A nanobody against an acyl carrier protein

One serine, in an Asp-Ser-Leu motif, is where an acyl carrier protein carries its phosphopantetheine arm. Our target is such a protein from Sphingomonadaceae, and the starting nanobody covers that serine, the helix it begins and a nearby loop.

Target sequence: MEQSRAAILETIQGIVESVLGVPGVAMTEDTTAQDVDGWDSLTHVQIIVAIEQHYNIRFSFSEVAQLENAGSLIDAVLRHTGG

Starting nanobody: QVQLVESGGGPVEAGGSLRLSCAASGRTDDIRLMAWFRQAPGKEREFLSVLLWSSGASSIADSVKGRFTMSRDPAKITVYLQMNGLKPEDTAVYYCAADVSGRNVDLPSVSAWDDWGQGTQVTVSS

Both chains are numbered sequentially, with no antibody scheme. Every structure here is modelled, and every verdict on binding is computed from those models, not measured. Each mutant is made from the current lead, the best design so far, and compared with it.

1. S101R + L107F alters CDR3, where S101 grazes target Q53 and L107 rests on target L42 and Q46. If built, would this mutant bind better than the current lead? Prediction: probably not; it would fall short. No reliable pose emerges. Both side chains grow, so crowding is possible, but their effects cannot be separated.

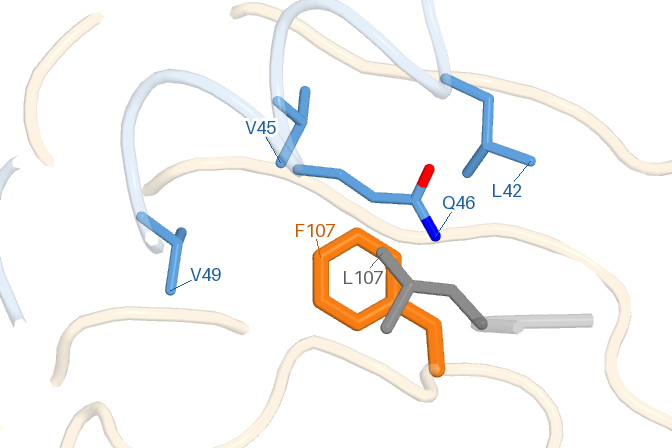
L107F beside target L42, V45, Q46 and V49, with the old side chain gray, the new one orange and target residues blue. Here and below, any dashes link polar atoms that lie close in one sampled model; some don't hold up in repeat predictions, and the text doesn't count them.

2. In CDR1, L33 packs against target V49; in CDR2, S59 nestles against target S41 and L42, hydrogen-bonding to both. Is binding impaired by L33W + S59F? Prediction: yes, severely. The complex cannot be modelled with confidence. The rings may be too bulky, and phenylalanine has no hydroxyl to offer.

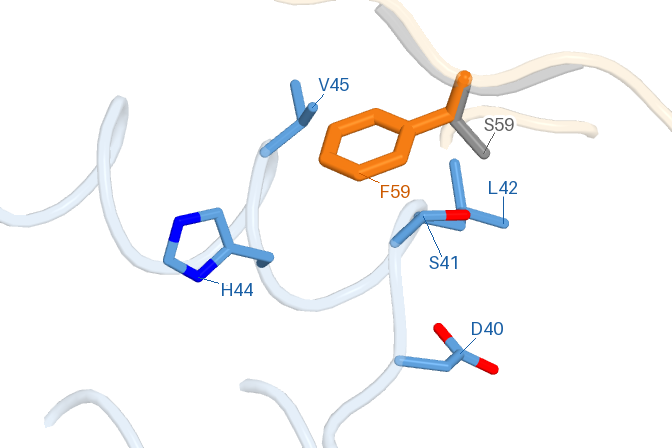
S59F, laid onto the earlier design's pose, near target S41, L42 and V45.

3. S59G + N104D removes that same serine's side chain and changes a CDR3 residue that brushes target Q46. May I ask whether this is bad news for binding? Prediction: neither good nor bad. G59 makes only glancing contact, and D104 has no steady partner. Binder I60 gains a backbone hydrogen bond to target S41, perhaps compensating, while the bonds from binder D29 and R32 to the target loop disappear. The lead stays.

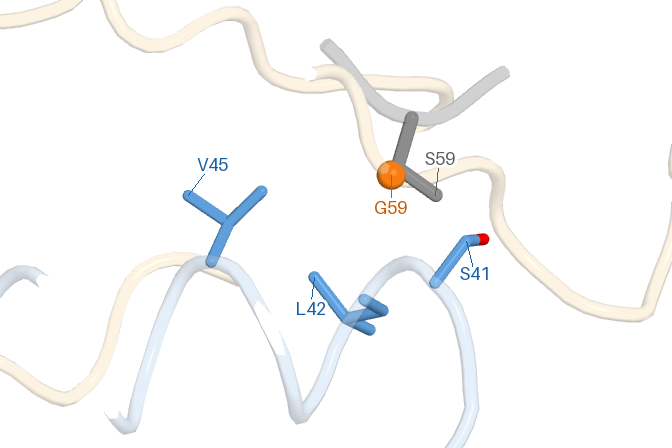
S59G with target S41, L42 and V45.

4. S55E + L107F replaces a CDR2 serine lying against target V64, along with the leucine on target L42 and Q46. Would it outdo the current lead? Prediction: no, it would fall far short. There is no trustworthy pose. A charge beside valine could be costly, though the phenylalanine may share the blame.

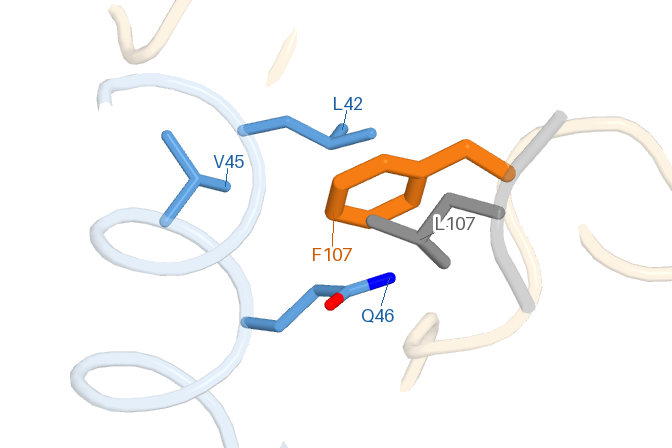
L107F with target L42, V45 and Q46.

5. L52 in CDR2 sits on the hydrophobic target pair I48 and V49. Does L52Y + L107F, which again replaces the leucine on target L42 and Q46, impair binding? Prediction: yes, greatly. The model finds no convincing placement, suggesting that this helix face cannot accommodate both rings.

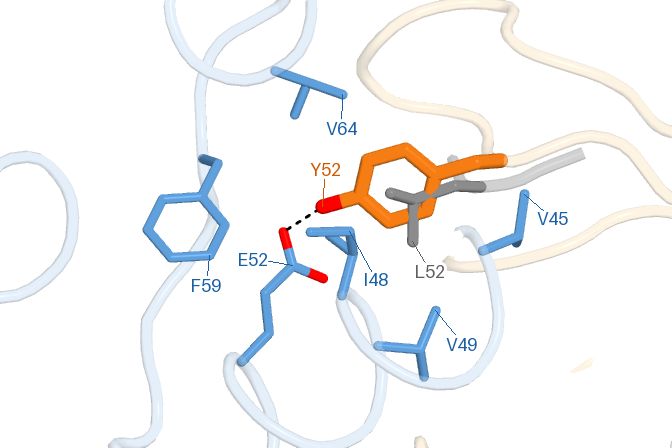
L52Y among target V45, I48, V49, E52, F59 and V64.

6. R32 in CDR1 forms a salt bridge with target E52, packs on target V49 and Q53, and hydrogen-bonds to the target I57 backbone, but lies near the like charge of target R58. D106 in CDR3 skims target Q46. Is R32H + D106Q bad news? Prediction: yes, very bad. The pose becomes uncertain. Histidine may lack the reach to replace arginine's bonds, although it is not tested alone.

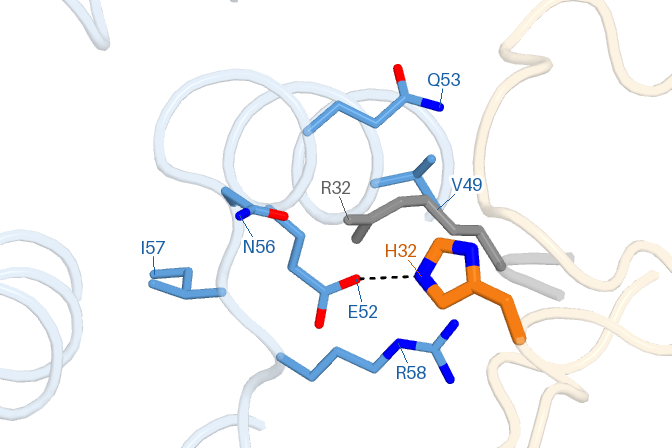
R32H with target V49, E52, Q53, I57 and R58.

7. S55T + S59N enlarges the serine on target V64 and the one bonded to target S41 and L42. Would this mutant beat the current lead? Prediction: no, it would trail badly. No dependable complex forms in the model. Both substitutions stay polar, so tight space at either position is a plausible cause.

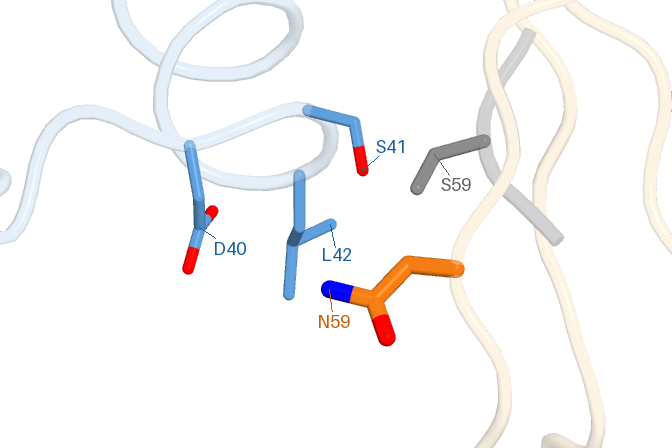
S59N with target D40, S41 and L42.

8. Is binding impaired by L52Y alone, replacing the leucine on target I48 and V49? Prediction: yes, it is weakened. Tyrosine extends its packing to target V45, E52 and V64 and hydrogen-bonds to E52. However, binder S54 loses its bonds to target E52 and the F59 backbone, and binder R32 loses its bond to target I57. The ring seems to gain contacts at its neighbours' expense.

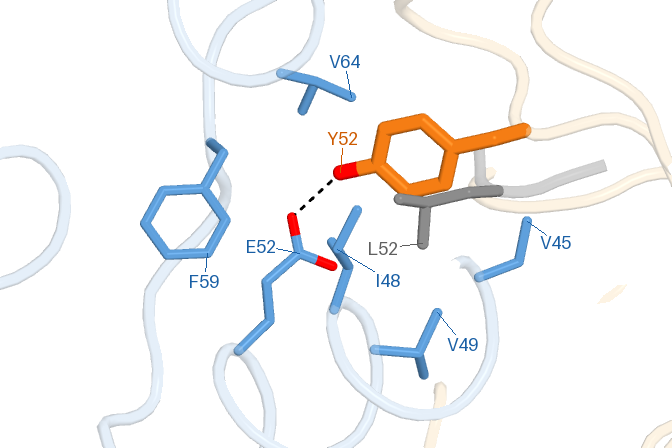
L52Y with target V45, I48, V49, E52, F59 and V64.

9. L52Y + R103Q pairs that substitution with a change to a CDR3 arginine that just reaches target Q53. Might this be bad news for binding? Prediction: yes, and by a wide margin. No credible pose remains. It fares worse than tyrosine alone, which the faint contact of R103 does not explain.

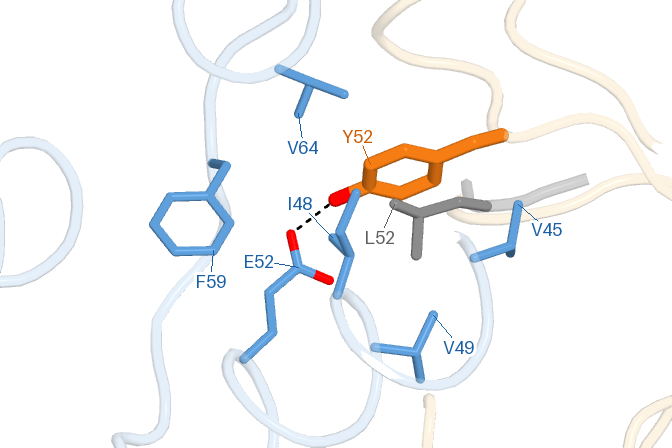
L52Y near target I48, V49 and E52.

10. R32L + G102D replaces the arginine bridging to target E52 and a CDR3 glycine that skims target V49, A50 and Q53. Would it bind better than the current lead? Prediction: no, far worse. The model cannot settle on a pose. Leucine offers no polar group to target E52, a likely cost, though the aspartate's share is unclear.

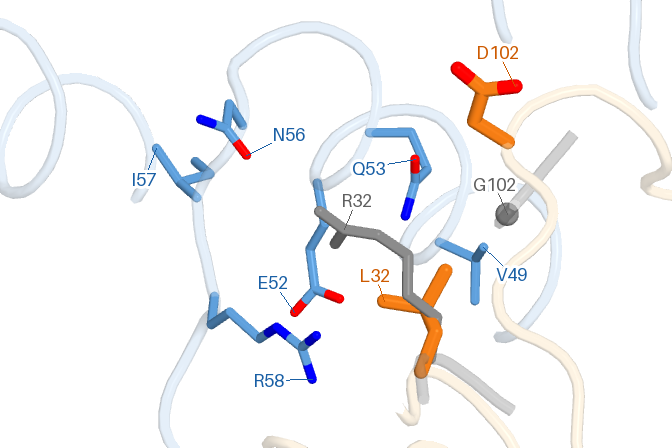
R32L + G102D with target V49, E52, Q53 and R58.

11. The backbone of I31 in CDR1 hydrogen-bonds to target R58, while L107 lies on target L42 and Q46. Does I31L + L107R impair binding? Prediction: yes, heavily. The placement is unreliable. Leucine could keep a backbone bond, so suspicion falls, without proof, on the charge placed beside target L42.

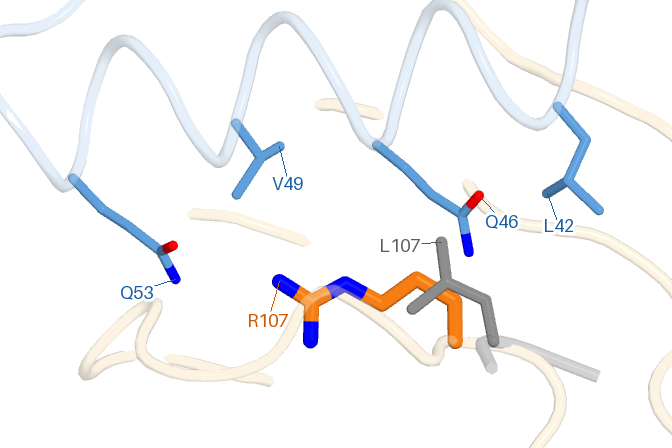
L107R with target L42, Q46, V49 and Q53.

12. R32N alone changes the arginine that pairs with target E52 and bonds to the target I57 backbone. Is that unwelcome news for binding? Prediction: yes, extremely. No secure pose is found. Asparagine is polar but probably too short to reach arginine's partners.

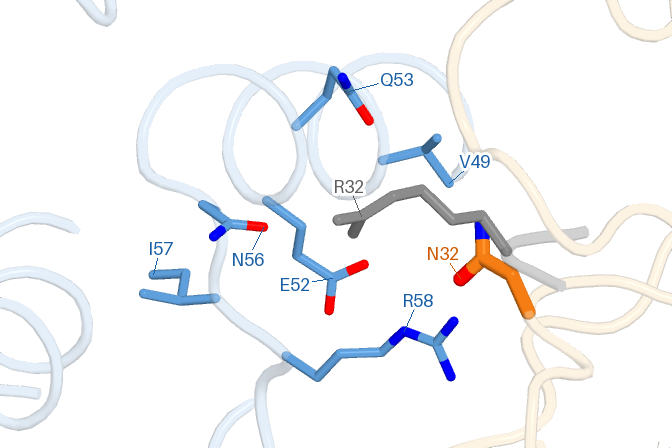
R32N with target E52, Q53, I57 and R58.

13. S54 in CDR2 hydrogen-bonds to target E52 and the F59 backbone and leans on target R58, while G102 grazes the target helix. Would S54N + G102D beat the current lead? Prediction: most likely, yes. N54 keeps the contacts with target R58 and F59 but loses the E52 bond, and D102 only brushes target Q53. These contacts do not explain the gain. Both substitutions carry forward, which points to R32L as the problem in mutant 10.

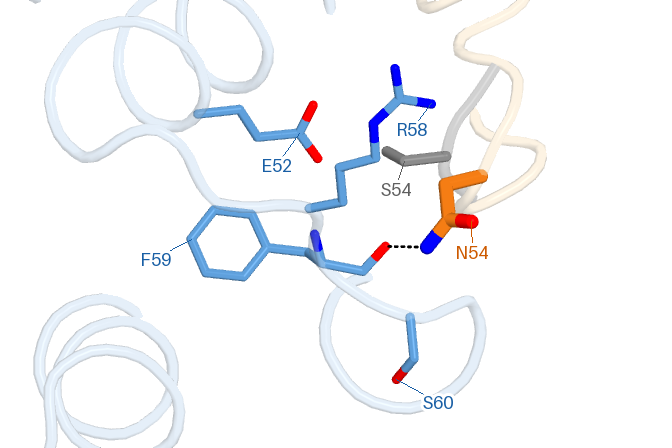
S54N with target E52, R58, F59 and S60.

14. In this lead, R32 still bridges to target E52 near target R58, and L52 packs on target I48, V49 and E52. Is binding impaired by R32Q + L52I? Prediction: not at all; it is enhanced. Q32 hydrogen-bonds to target E52 and Q53 and rests on R58, while I52 covers target V45, I48 and V49. Binder V105 gains packing on target V49 and A50, although binder residues 29 to 31 lose their backbone bonds to R58. Relief of charge repulsion and a snugger hydrophobic fit may each help, and both substitutions are kept.

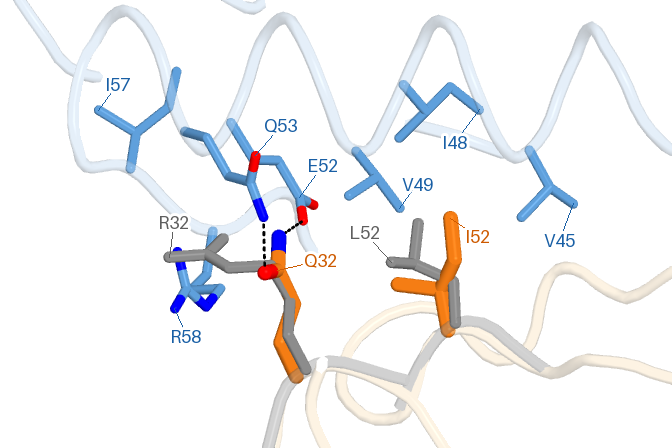
R32Q + L52I with target V45, I48, V49, E52, Q53 and R58.

15. A57 in CDR2 scarcely reaches target V45 and V64. May I ask whether A57L is bad news? Prediction: no, it is good news. Leucine packs against target H44, V45 and V64, apparently filling a largely hydrophobic space that alanine leaves empty. It joins the lead.

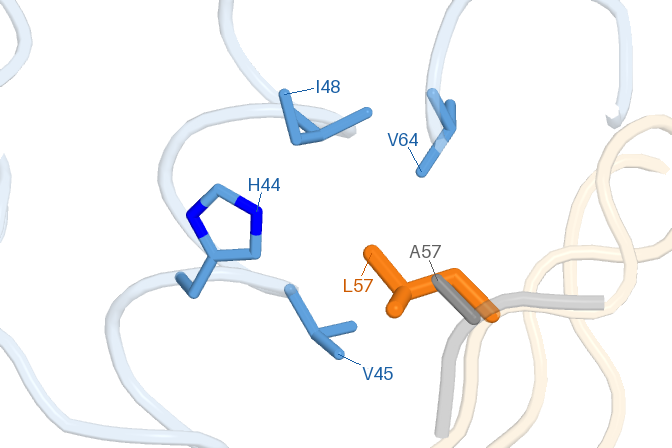
A57L with target H44, V45, I48 and V64.

16. Q32L + S55G replaces the glutamine bonded to target E52 and Q53 and the serine on target V64. Would it surpass the current lead? Prediction: no, it would lag far behind. The pose is no longer credible. Leucine cannot make glutamine's hydrogen bonds, and glycine may also loosen CDR2.

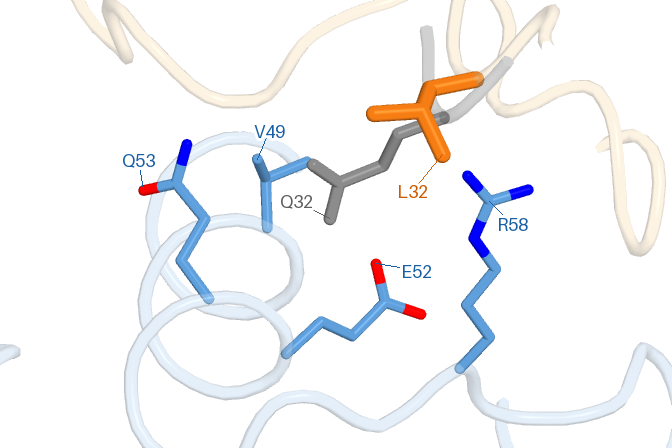
Q32L with target V49, E52, Q53 and R58.

17. Does Q32A alone, trimming the side chain that holds target E52, Q53 and R58, impair binding? Prediction: yes, it does. Alanine merely grazes target R58. Binder I31 regains its backbone bond to R58, but binder V105 leaves target A50. Glutamine's hydrogen bonds therefore seem to matter.

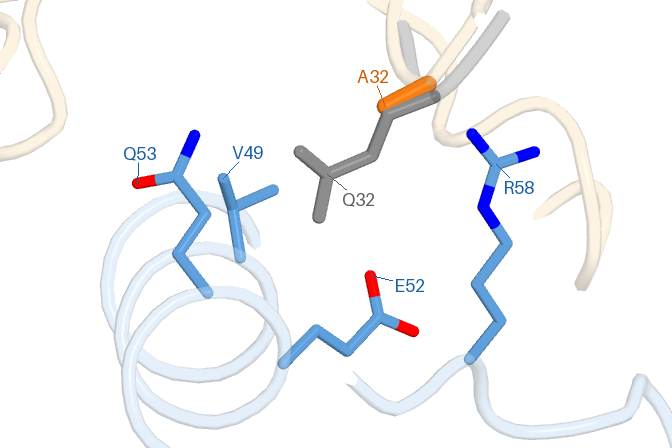
Q32A with target V49, E52, Q53 and R58.

18. S55K + V100Q changes the serine on target V64 and a CDR3 valine at the edge of target Q53. Is this bad news for binding? Prediction: yes, very much so. No well-defined complex emerges. A long, charged side chain may fit poorly against valine, though neither substitution is isolated.

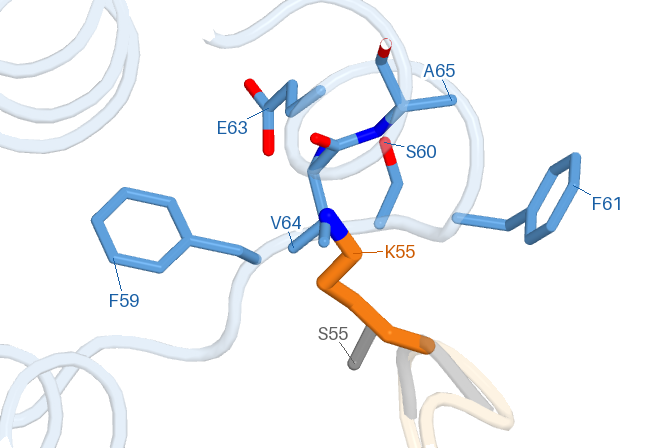
S55K, laid onto the earlier design's pose, near target F61, E63 and V64.

The best design is mutant 15, carrying R32Q + L52I + S54N + A57L + G102D. It has a confidently modelled interface and is predicted to bind far better than the start.

Final nanobody: QVQLVESGGGPVEAGGSLRLSCAASGRTDDIQLMAWFRQAPGKEREFLSVLIWNSGLSSIADSVKGRFTMSRDPAKITVYLQMNGLKPEDTAVYYCAADVSDRNVDLPSVSAWDDWGQGTQVTVSS

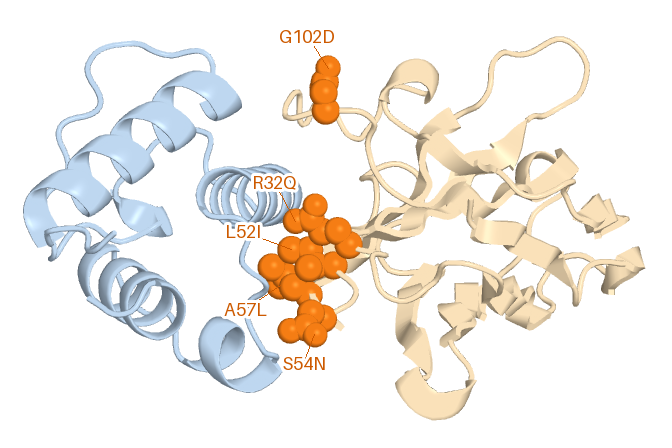
The final complex, with the target pale blue, the binder pale orange and side chains that differ from the start as orange spheres.

What does this target want? The predictions favor aliphatic side chains on its hydrophobic face: binder I52 over target V45, I48 and V49, and binder L57 against target H44, V45 and V64. Binder L33, F47, V105, L107 and P108 complete the packing along the helix.

At the polar edge, they favor a long side chain that can hydrogen-bond at binder position 32, with glutamine engaging target E52 and Q53 without repelling R58. Binder N54 bonds to the target F59 backbone. Small residues seem to suit binder position 59, beside target S41 and L42, and serine is the safest choice at 55, although both positions change only in paired substitutions.

The predictions argue against tyrosine at binder position 52 and short or nonpolar side chains at 32. Less certainly, they discourage aromatics at 33, 59 and 107, and charges at 55 and 107.